The target was an HTH gntR-type domain-containing protein from Actinomycetes, possibly represented here by a single domain. The site lay toward its N-terminus, on helices and adjoining loops that mix charged and hydrophobic side chains.

Target sequence: MVERTGRAGYLQIADDLRERIRTGEMAPGSPLPSTARLAETYEVSLGVVKMAVGILRTEGLVVGQQGKGVFVREGAAPEPSGTSEDPLTEIRAALREQSRRIERLEATVAELGGRSASAKK

The binder was an antibody Fv with these starting sequences: VH: EVQLVQSGAEVKKPGESLKISCKGSGYIFFVYYIGWVRQMPGKGLEWMGDIFPKKSTTTYSEKFKVQVTISADKSISTAYLQWSSLKASDTAMYYCARLNIGPMDPSLKYFNYWGQGTLVTVSS VL: DIVMTQTPLSLSVTPGQPASISCRSSQSLVNSNGNNNLHWYLQKPGQSPQLLIYKASSRAWGVPDRFSGSGSGTDFTLKISRVEAEDVGVYYCSQHLDGRATFGQGTKVEIK

The two are predicted to dock like this:
Amino acid sequence: MVERTGRAGYLQIADDLRERIRTGEMAPGSPLPSTARLAETYEVSLGVVKMAVGILRTEGLVVGQQGKGVFVREGAAPEPSGTSEDPLTEIRAALREQSRRIERLEATVAELGGRSASAKK
Amino acid sequence: EVQLVQSGAEVKKPGESLKISCKGSGYIFFVYYIGWVRQMPGKGLEWMGDIFPKKSTTTYSEKFKVQVTISADKSISTAYLQWSSLKASDTAMYYCARLNIGPMDPSLKYFNYWGQGTLVTVSS
Amino acid sequence: DIVMTQTPLSLSVTPGQPASISCRSSQSLVNSNGNNNLHWYLQKPGQSPQLLIYKASSRAWGVPDRFSGSGSGTDFTLKISRVEAEDVGVYYCSQHLDGRATFGQGTKVEIK
Repeated sequence: MVERTGRAGYLQIADDLRERIRTGEMAPGSPLPSTARLAETYEVSLGVVKMAVGILRTEGLVVGQQGKGVFVREGAAPEPSGTSEDPLTEIRAALREQSRRIERLEATVAELGGRSASAKK
Repeated sequence: EVQLVQSGAEVKKPGESLKISCKGSGYIFFVYYIGWVRQMPGKGLEWMGDIFPKKSTTTYSEKFKVQVTISADKSISTAYLQWSSLKASDTAMYYCARLNIGPMDPSLKYFNYWGQGTLVTVSS
Repeated sequence: DIVMTQTPLSLSVTPGQPASISCRSSQSLVNSNGNNNLHWYLQKPGQSPQLLIYKASSRAWGVPDRFSGSGSGTDFTLKISRVEAEDVGVYYCSQHLDGRATFGQGTKVEIK
């Protein structure tokens, strides 16, 4: 039940949060609700929320602060290149993080798919 | 982009039933309240009630509590306002609106997107 | 029921001149987090209402900065620094404290 909407779900959640940031409802410098609260609100797993927030981080709309959570980036605009001076370094770090997340997701999907994905086309 | 699209104008007779709809798109429907607002010809805005589709919980204005039913079907992102028996005094424009809730203040609520309105005319 | 009272009910303004609308509530609109639960809407002729100001003084996205809201508690004001032709319509204040909303009677703004 839960897994059937997870893929489309995290994109929709990212879109919803991006809109709230774009309109100023979530002001620059303000915190996002916790992962647990977002998971309850959207009726999804914590992992799906983390994927959605990860998209916003890659887009430069939010930042993590160690021990304090995730915040809307100061001066956040959803426009191109919210990155700093050396975007290649940041992009490589984001790609490595995304690759690790994708690897974990692929392993989970393979486990679930091993039970039912043998259904050929 | 957020849109609320309402069903078309209705012409009805007293005593008939009616169910009008409000379809939300461009956002996650079930995590926002949908409210209904009446505007009688030449008059101001009146809040009728709202629904939180995630939990199917409704709050009604005392004036409208026994006169209408508010419902939602989150599987098709649609809210409804319905009458079991229309009266001529129900002739009005009916708006649906998405109620935004402050992310860190759940008691802070305001209508940030509105439907185009559904004109209901009830005449003999 | 929280009663919302607007003054004036009708306002005729020369283009380019300021306009001011008052809204008074029958009880305080400050919630437990210290926010004023007072919002302003504009309904232009033939259109749906649209959010103008929320939380007493915050402009909704896309609203020009000639619109400003102020006040707290029970007394609130909407100001338009220079009225333009597109500002014609009916302005409503509204509260949604404690899960129940009420609107003011509306203030019709016209160009003279």

Every structure and binding outcome described here was predicted computationally, not measured. Residues were numbered sequentially along each chain, with binder residues marked heavy or light. Each mutant was made from, and compared with, the current lead, initially the starting design.

Mutant 1 was heavy Phe30→Asn + light Trp61→Ser. The phenylalanine had rested against target Tyr42 and Glu43, and the tryptophan against target Arg22 and Thr23. Predicted binding regressed from the current lead. The mutant could not be placed reliably on the target. Exchanging two aromatic rings for small polar groups probably removed useful packing, although their separate contributions were unresolved.

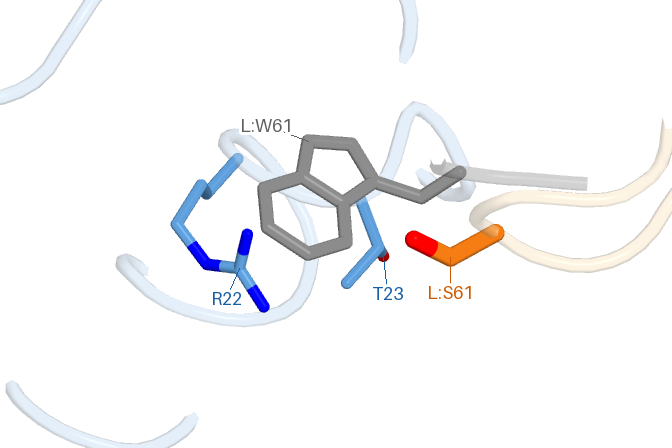
Light Trp61→Ser is shown with the old side chain in gray, the new one in orange, and target Arg22 and Thr23 in blue. Dashes in these pictures mark polar contacts in a single prediction; a bond that most other predictions lack is treated as absent in the text.

Mutant 2 examined heavy Tyr32→Gln in CDR-H1, where the tyrosine had both packed against and hydrogen-bonded to target Asp16 and Arg20. Modelled binding was diminished. No dependable binding geometry emerged. Glutamine can form hydrogen bonds, but presumably could not replace a ring that supplied a broad surface and a well-placed hydroxyl together.

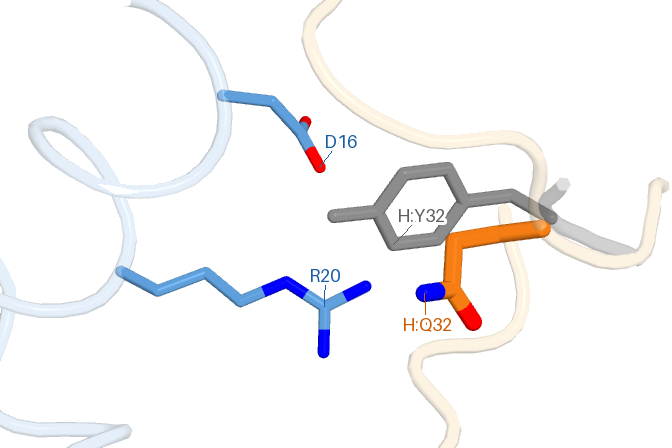
Heavy Tyr32→Gln is overlaid on the earlier pose beside target Asp16 and Arg20.

Mutant 3 carried heavy Lys54→Arg + heavy Pro103→Gln. The lysine had hydrogen-bonded to the backbone of target Glu40 and Thr41 and touched Glu43, while the proline had met target Met26. For this variant, binding was predicted to remain about the same, and the lead was kept. In a shifted pose, heavy Arg54 retained the bond to target Glu40, heavy Gln103 found no consistent partner, and heavy Arg98 gained a salt bridge to target Glu19. Gains and losses may have cancelled.

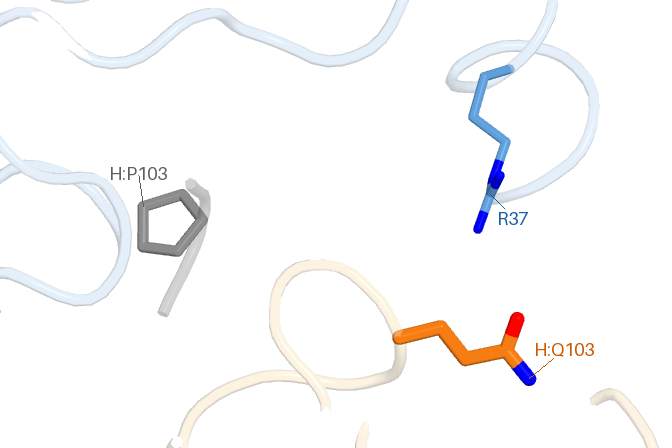
Heavy Pro103→Gln is shown near target Arg37, with the old binder overlaid on the new pose.

Mutant 4 was heavy Met104→Phe in CDR-H3, where the methionine had contacted target Pro31. The prediction was an improvement on the current lead, and the mutation was carried forward. The binder shifted, and the ring settled among target Arg20, Glu25, Met26, Pro33, Leu38, Thr41 and Tyr42. Heavy Lys54 also gained salt bridges to target Glu40 and Glu43. A rigid aromatic side chain probably suited this partly hydrophobic pocket, which methionine had not occupied.

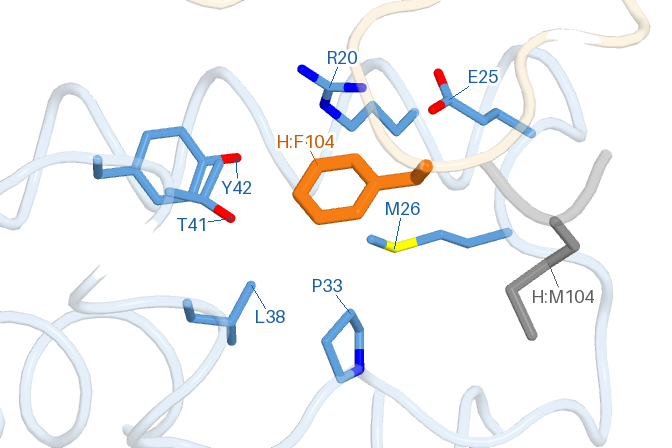
Heavy Met104→Phe is shown in the new pose among target Arg20, Glu25, Met26, Pro33, Leu38, Thr41 and Tyr42.

Mutant 5 examined heavy Tyr27→Asn + heavy Ile28→Gln. The tyrosine had only grazed target Glu3, whereas the isoleucine had packed against target Gln12, Ile13 and Tyr42. Computed binding was diminished. The pose moved, bringing heavy Asn27 to target Arg7 and heavy Gln28 into a hydrogen bond with the backbone of target Asp15. Heavy Phe30 left target Tyr42 and Glu43 for Gly9 and Gln12. Loss of a hydrophobic anchor may have let CDR-H1 slide, although neither mutation was tested alone.

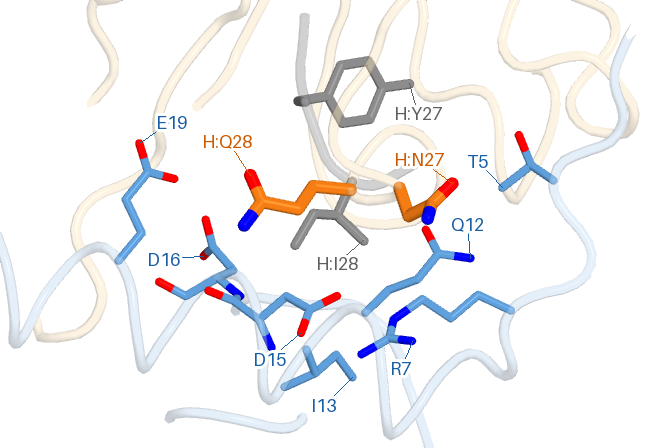
Heavy Tyr27→Asn + heavy Ile28→Gln is shown with target residues including Arg7, Gln12, Ile13 and Asp15.

Mutant 6 carried heavy Tyr27→Asn + heavy Val31→Pro, replacing the tyrosine near target Glu3 and a valine that had lain against target Thr41 and Tyr42. Binding was expected to deteriorate sharply. In the altered pose, heavy Pro31 touched only target Tyr42, heavy Asn27 hydrogen-bonded to the backbone of target Gln12, and heavy Ile28 lost its packing on target Gln12, Ile13 and Tyr42. Proline's restricted backbone, removal of the tyrosine, or both may have reshaped the loop.

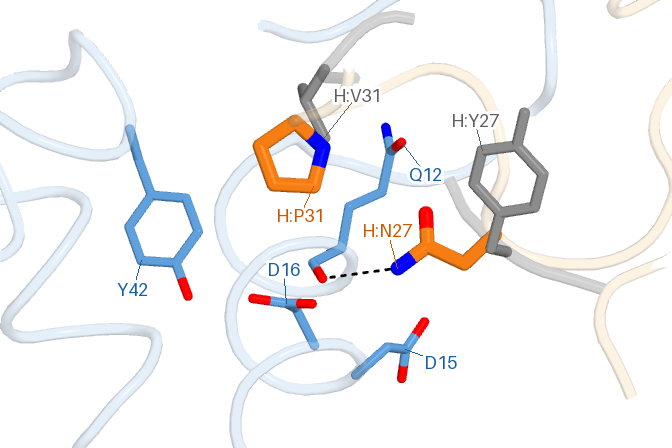
Heavy Tyr27→Asn + heavy Val31→Pro is shown in the new pose with target Gln12, Asp15, Asp16 and Tyr42.

Mutant 7 was heavy Tyr110→Trp + heavy Asn112→Gln. These CDR-H3 residues had scarcely reached target Thr23 and Glu19, respectively. Predicted binding improved on the current lead, and both mutations were retained. Heavy Trp110 now packed against target Thr23, heavy Gln112 hydrogen-bonded to target Glu19, and the backbone of heavy Asp105 bonded to target Glu25. The larger side chains plausibly closed small gaps at the interface.

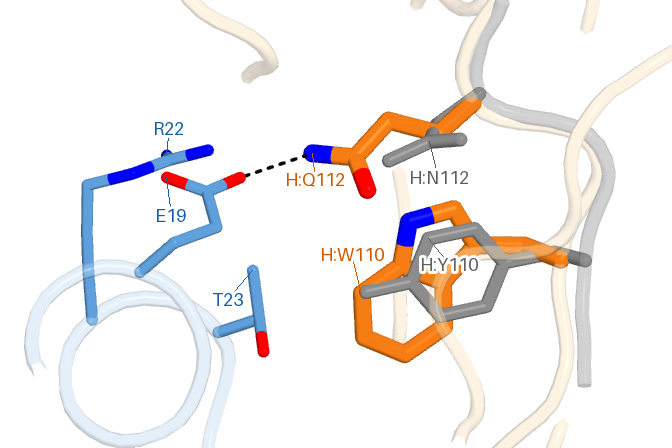
Heavy Tyr110→Trp + heavy Asn112→Gln is shown with target Glu19, Arg22 and Thr23.

Mutant 8 examined heavy Tyr32→Asp. In the current lead, the tyrosine hydrogen-bonded to target Asp16 and lay against both Asp16 and Arg20. The mutation diminished modelled binding. The aspartate formed a salt bridge with target Arg20 but sat close to the negative charge of target Asp16, and heavy Lys54 lost its salt bridges. Repulsion may have contributed, although the earlier glutamine result suggested that losing tyrosine was costly in itself.

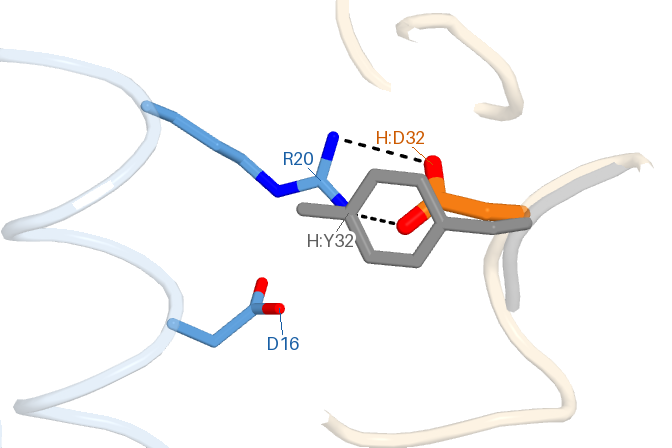
Heavy Tyr32→Asp is shown in the new pose beside target Asp16 and Arg20.

Mutant 9 carried heavy Asn100→Gly + heavy Pro103→Asp. In the current lead, the asparagine had no stable target contact, and the proline backbone hydrogen-bonded to target Arg37. Binding was predicted to improve greatly, and this mutant became the lead. After a shift in pose, heavy Asp103 made a backbone-to-backbone hydrogen bond with target Glu25 and further bonds to target Ser30 and the Ala27 backbone. Heavy Gly100 only brushed target Glu25, which gained a salt bridge from heavy Arg98 and a backbone hydrogen bond from heavy Ile101. Together, the mutations may have given CDR-H3 the room and flexibility to pair with this target loop.

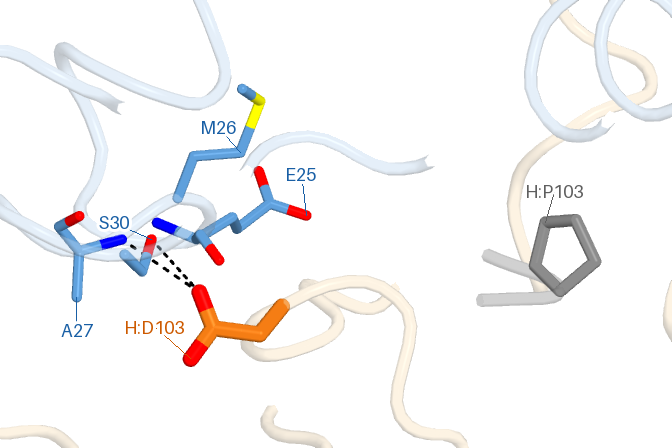
Heavy Pro103→Asp is shown in the new pose with target Glu25, Met26, Ala27 and Ser30.

Mutant 10 was heavy Phe30→Asn + heavy Tyr32→Met. The phenylalanine had contacted target Met1, Tyr42 and Glu43, and the tyrosine had engaged target Asp16 and Arg20 through packing and hydrogen bonds. The prediction was a large regression from the current lead. The complex was too uncertain to assign new contacts. Removing both rings probably deprived CDR-H1 of much of its hold, and methionine offered no equivalent of the hydroxyl.

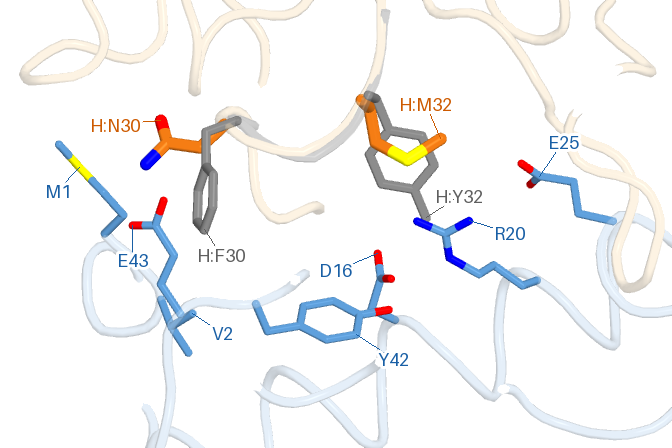
Heavy Phe30→Asn + heavy Tyr32→Met is overlaid on the earlier pose with target residues including Met1, Asp16, Arg20, Tyr42 and Glu43.

Mutant 11 examined light Tyr54→Pro. This framework tyrosine had hydrogen-bonded to the backbone of target Thr23 and touched Gly24. Computed binding was essentially unaffected, and the mutation was not retained. The proline made no lasting contact, but light Lys55 gained a hydrogen bond to the backbone of target Gly24, which may have compensated.

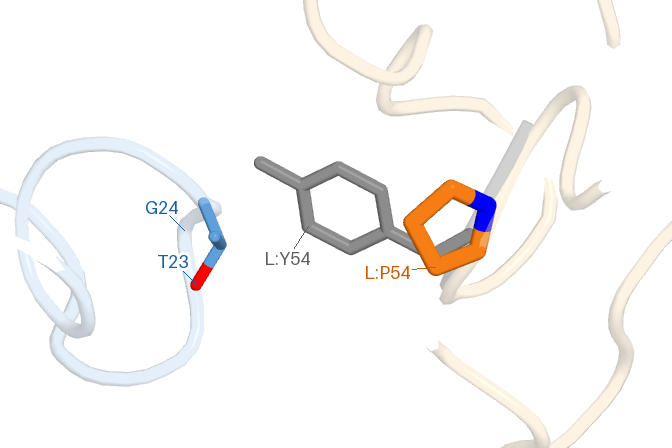
Light Tyr54→Pro is shown beside target Thr23 and Gly24.

Mutant 12 carried heavy Phe30→Ile + heavy Asp103→Pro. The ring had rested on target Met1, Tyr42 and Glu43, and the aspartate had bonded to target Glu25, Ala27 and Ser30. Binding was expected to deteriorate markedly. The pose shifted, heavy Ile30 kept target Met1 and Glu43 but missed Tyr42, and heavy Pro103 merely skimmed target Arg20 and Glu25. Heavy Arg98 also lost its salt bridge to target Glu25. Lacking both a backbone NH and a polar side chain, proline probably could not sustain the loop pairing, though the missing ring may also have mattered.

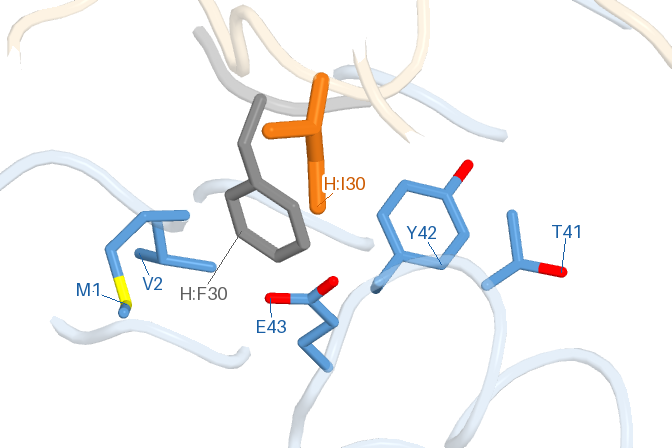
Heavy Phe30→Ile is shown with target Met1, Val2, Thr41, Tyr42 and Glu43.

Mutant 13 was heavy Ile28→Phe + light Ala56→Gly. The isoleucine had packed among target Val2, Gln12, Ile13, Asp16 and Tyr42, while the alanine had no consistent target partner. Predicted binding regressed from the current lead. Heavy Phe28 touched the same residues, light Gly56 remained unengaged, and heavy Lys54 lost its packing against target Thr41. These modest differences did not clearly explain the result.

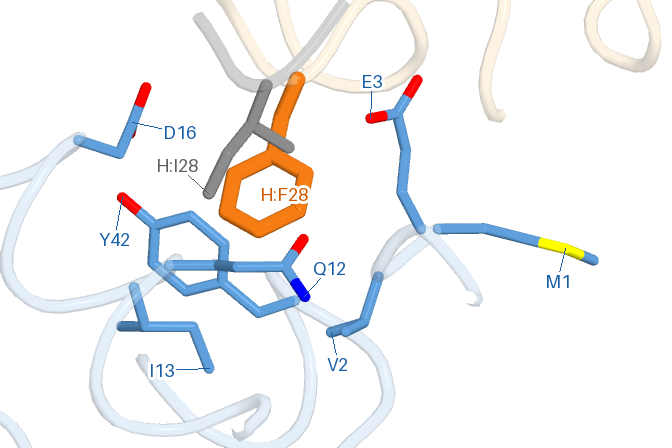
Heavy Ile28→Phe is shown with target residues including Val2, Gln12, Ile13, Asp16 and Tyr42.

Mutant 14 examined heavy Trp110→His + light Trp61→Phe. The heavy tryptophan had lain against target Glu25, and the light one against target Arg22 and Pro78. Modelled binding was diminished. Heavy His110 hydrogen-bonded to target Glu25, light Phe61 contacted target Arg22 and Thr23, and heavy Arg98 switched its salt bridge from target Glu25 to Glu19. The new polar contacts perhaps failed to offset the surface lost with the smaller rings.

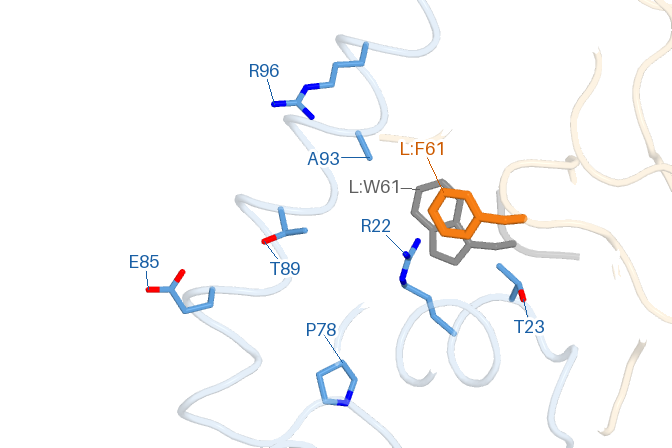
Light Trp61→Phe is shown with target residues including Arg22, Thr23 and Pro78.

The best design overall was mutant 9, predicted to bind far better than the start and modelled with a confident interface. It carried heavy Asn100→Gly + Pro103→Asp + Met104→Phe + Tyr110→Trp + Asn112→Gln, all in CDR-H3.

Final sequences: VH: EVQLVQSGAEVKKPGESLKISCKGSGYIFFVYYIGWVRQMPGKGLEWMGDIFPKKSTTTYSEKFKVQVTISADKSISTAYLQWSSLKASDTAMYYCARLGIGDFDPSLKWFQYWGQGTLVTVSS VL: DIVMTQTPLSLSVTPGQPASISCRSSQSLVNSNGNNNLHWYLQKPGQSPQLLIYKASSRAWGVPDRFSGSGSGTDFTLKISRVEAEDVGVYYCSQHLDGRATFGQGTKVEIK

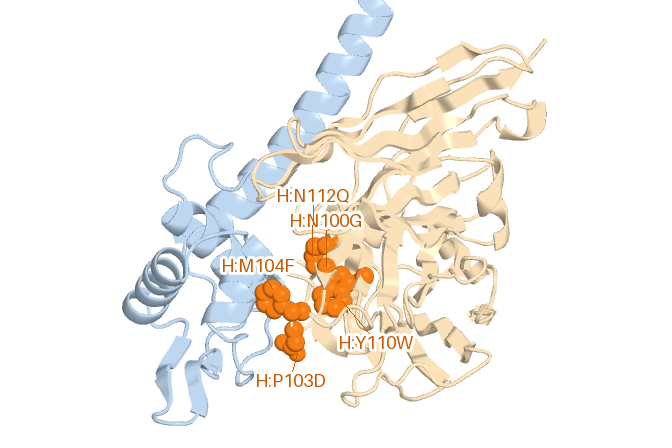
The final complex is shown with the target in pale blue, the binder in pale orange, and side chains that differ from the start as orange spheres.

The predictions favored a binder that held the target mainly through two heavy-chain loops. In CDR-H1, they preferred hydrophobic Ile28, Phe30 and Val31 around target Tyr42, with heavy Tyr32 supplying a ring and hydroxyl to target Asp16 and Arg20. In CDR-H3, they favored aromatic Phe104 in the pocket lined by target Met26, Pro33 and Leu38. Small heavy Gly100 and hydrogen-bonding heavy Asp103 were favored as a pair along the target loop from Glu25 to Ser30, supported by positively charged heavy Arg98. Heavy Trp110 and Gln112 were likewise preferred together, while heavy Lys54 and light Trp61 added flanking contacts. Although the evidence came mostly from paired mutations, the predictions disfavored polar replacements at heavy 28 and 30, loss of heavy Tyr32, smaller residues in place of the two interface tryptophans, and proline at heavy 31 or 103.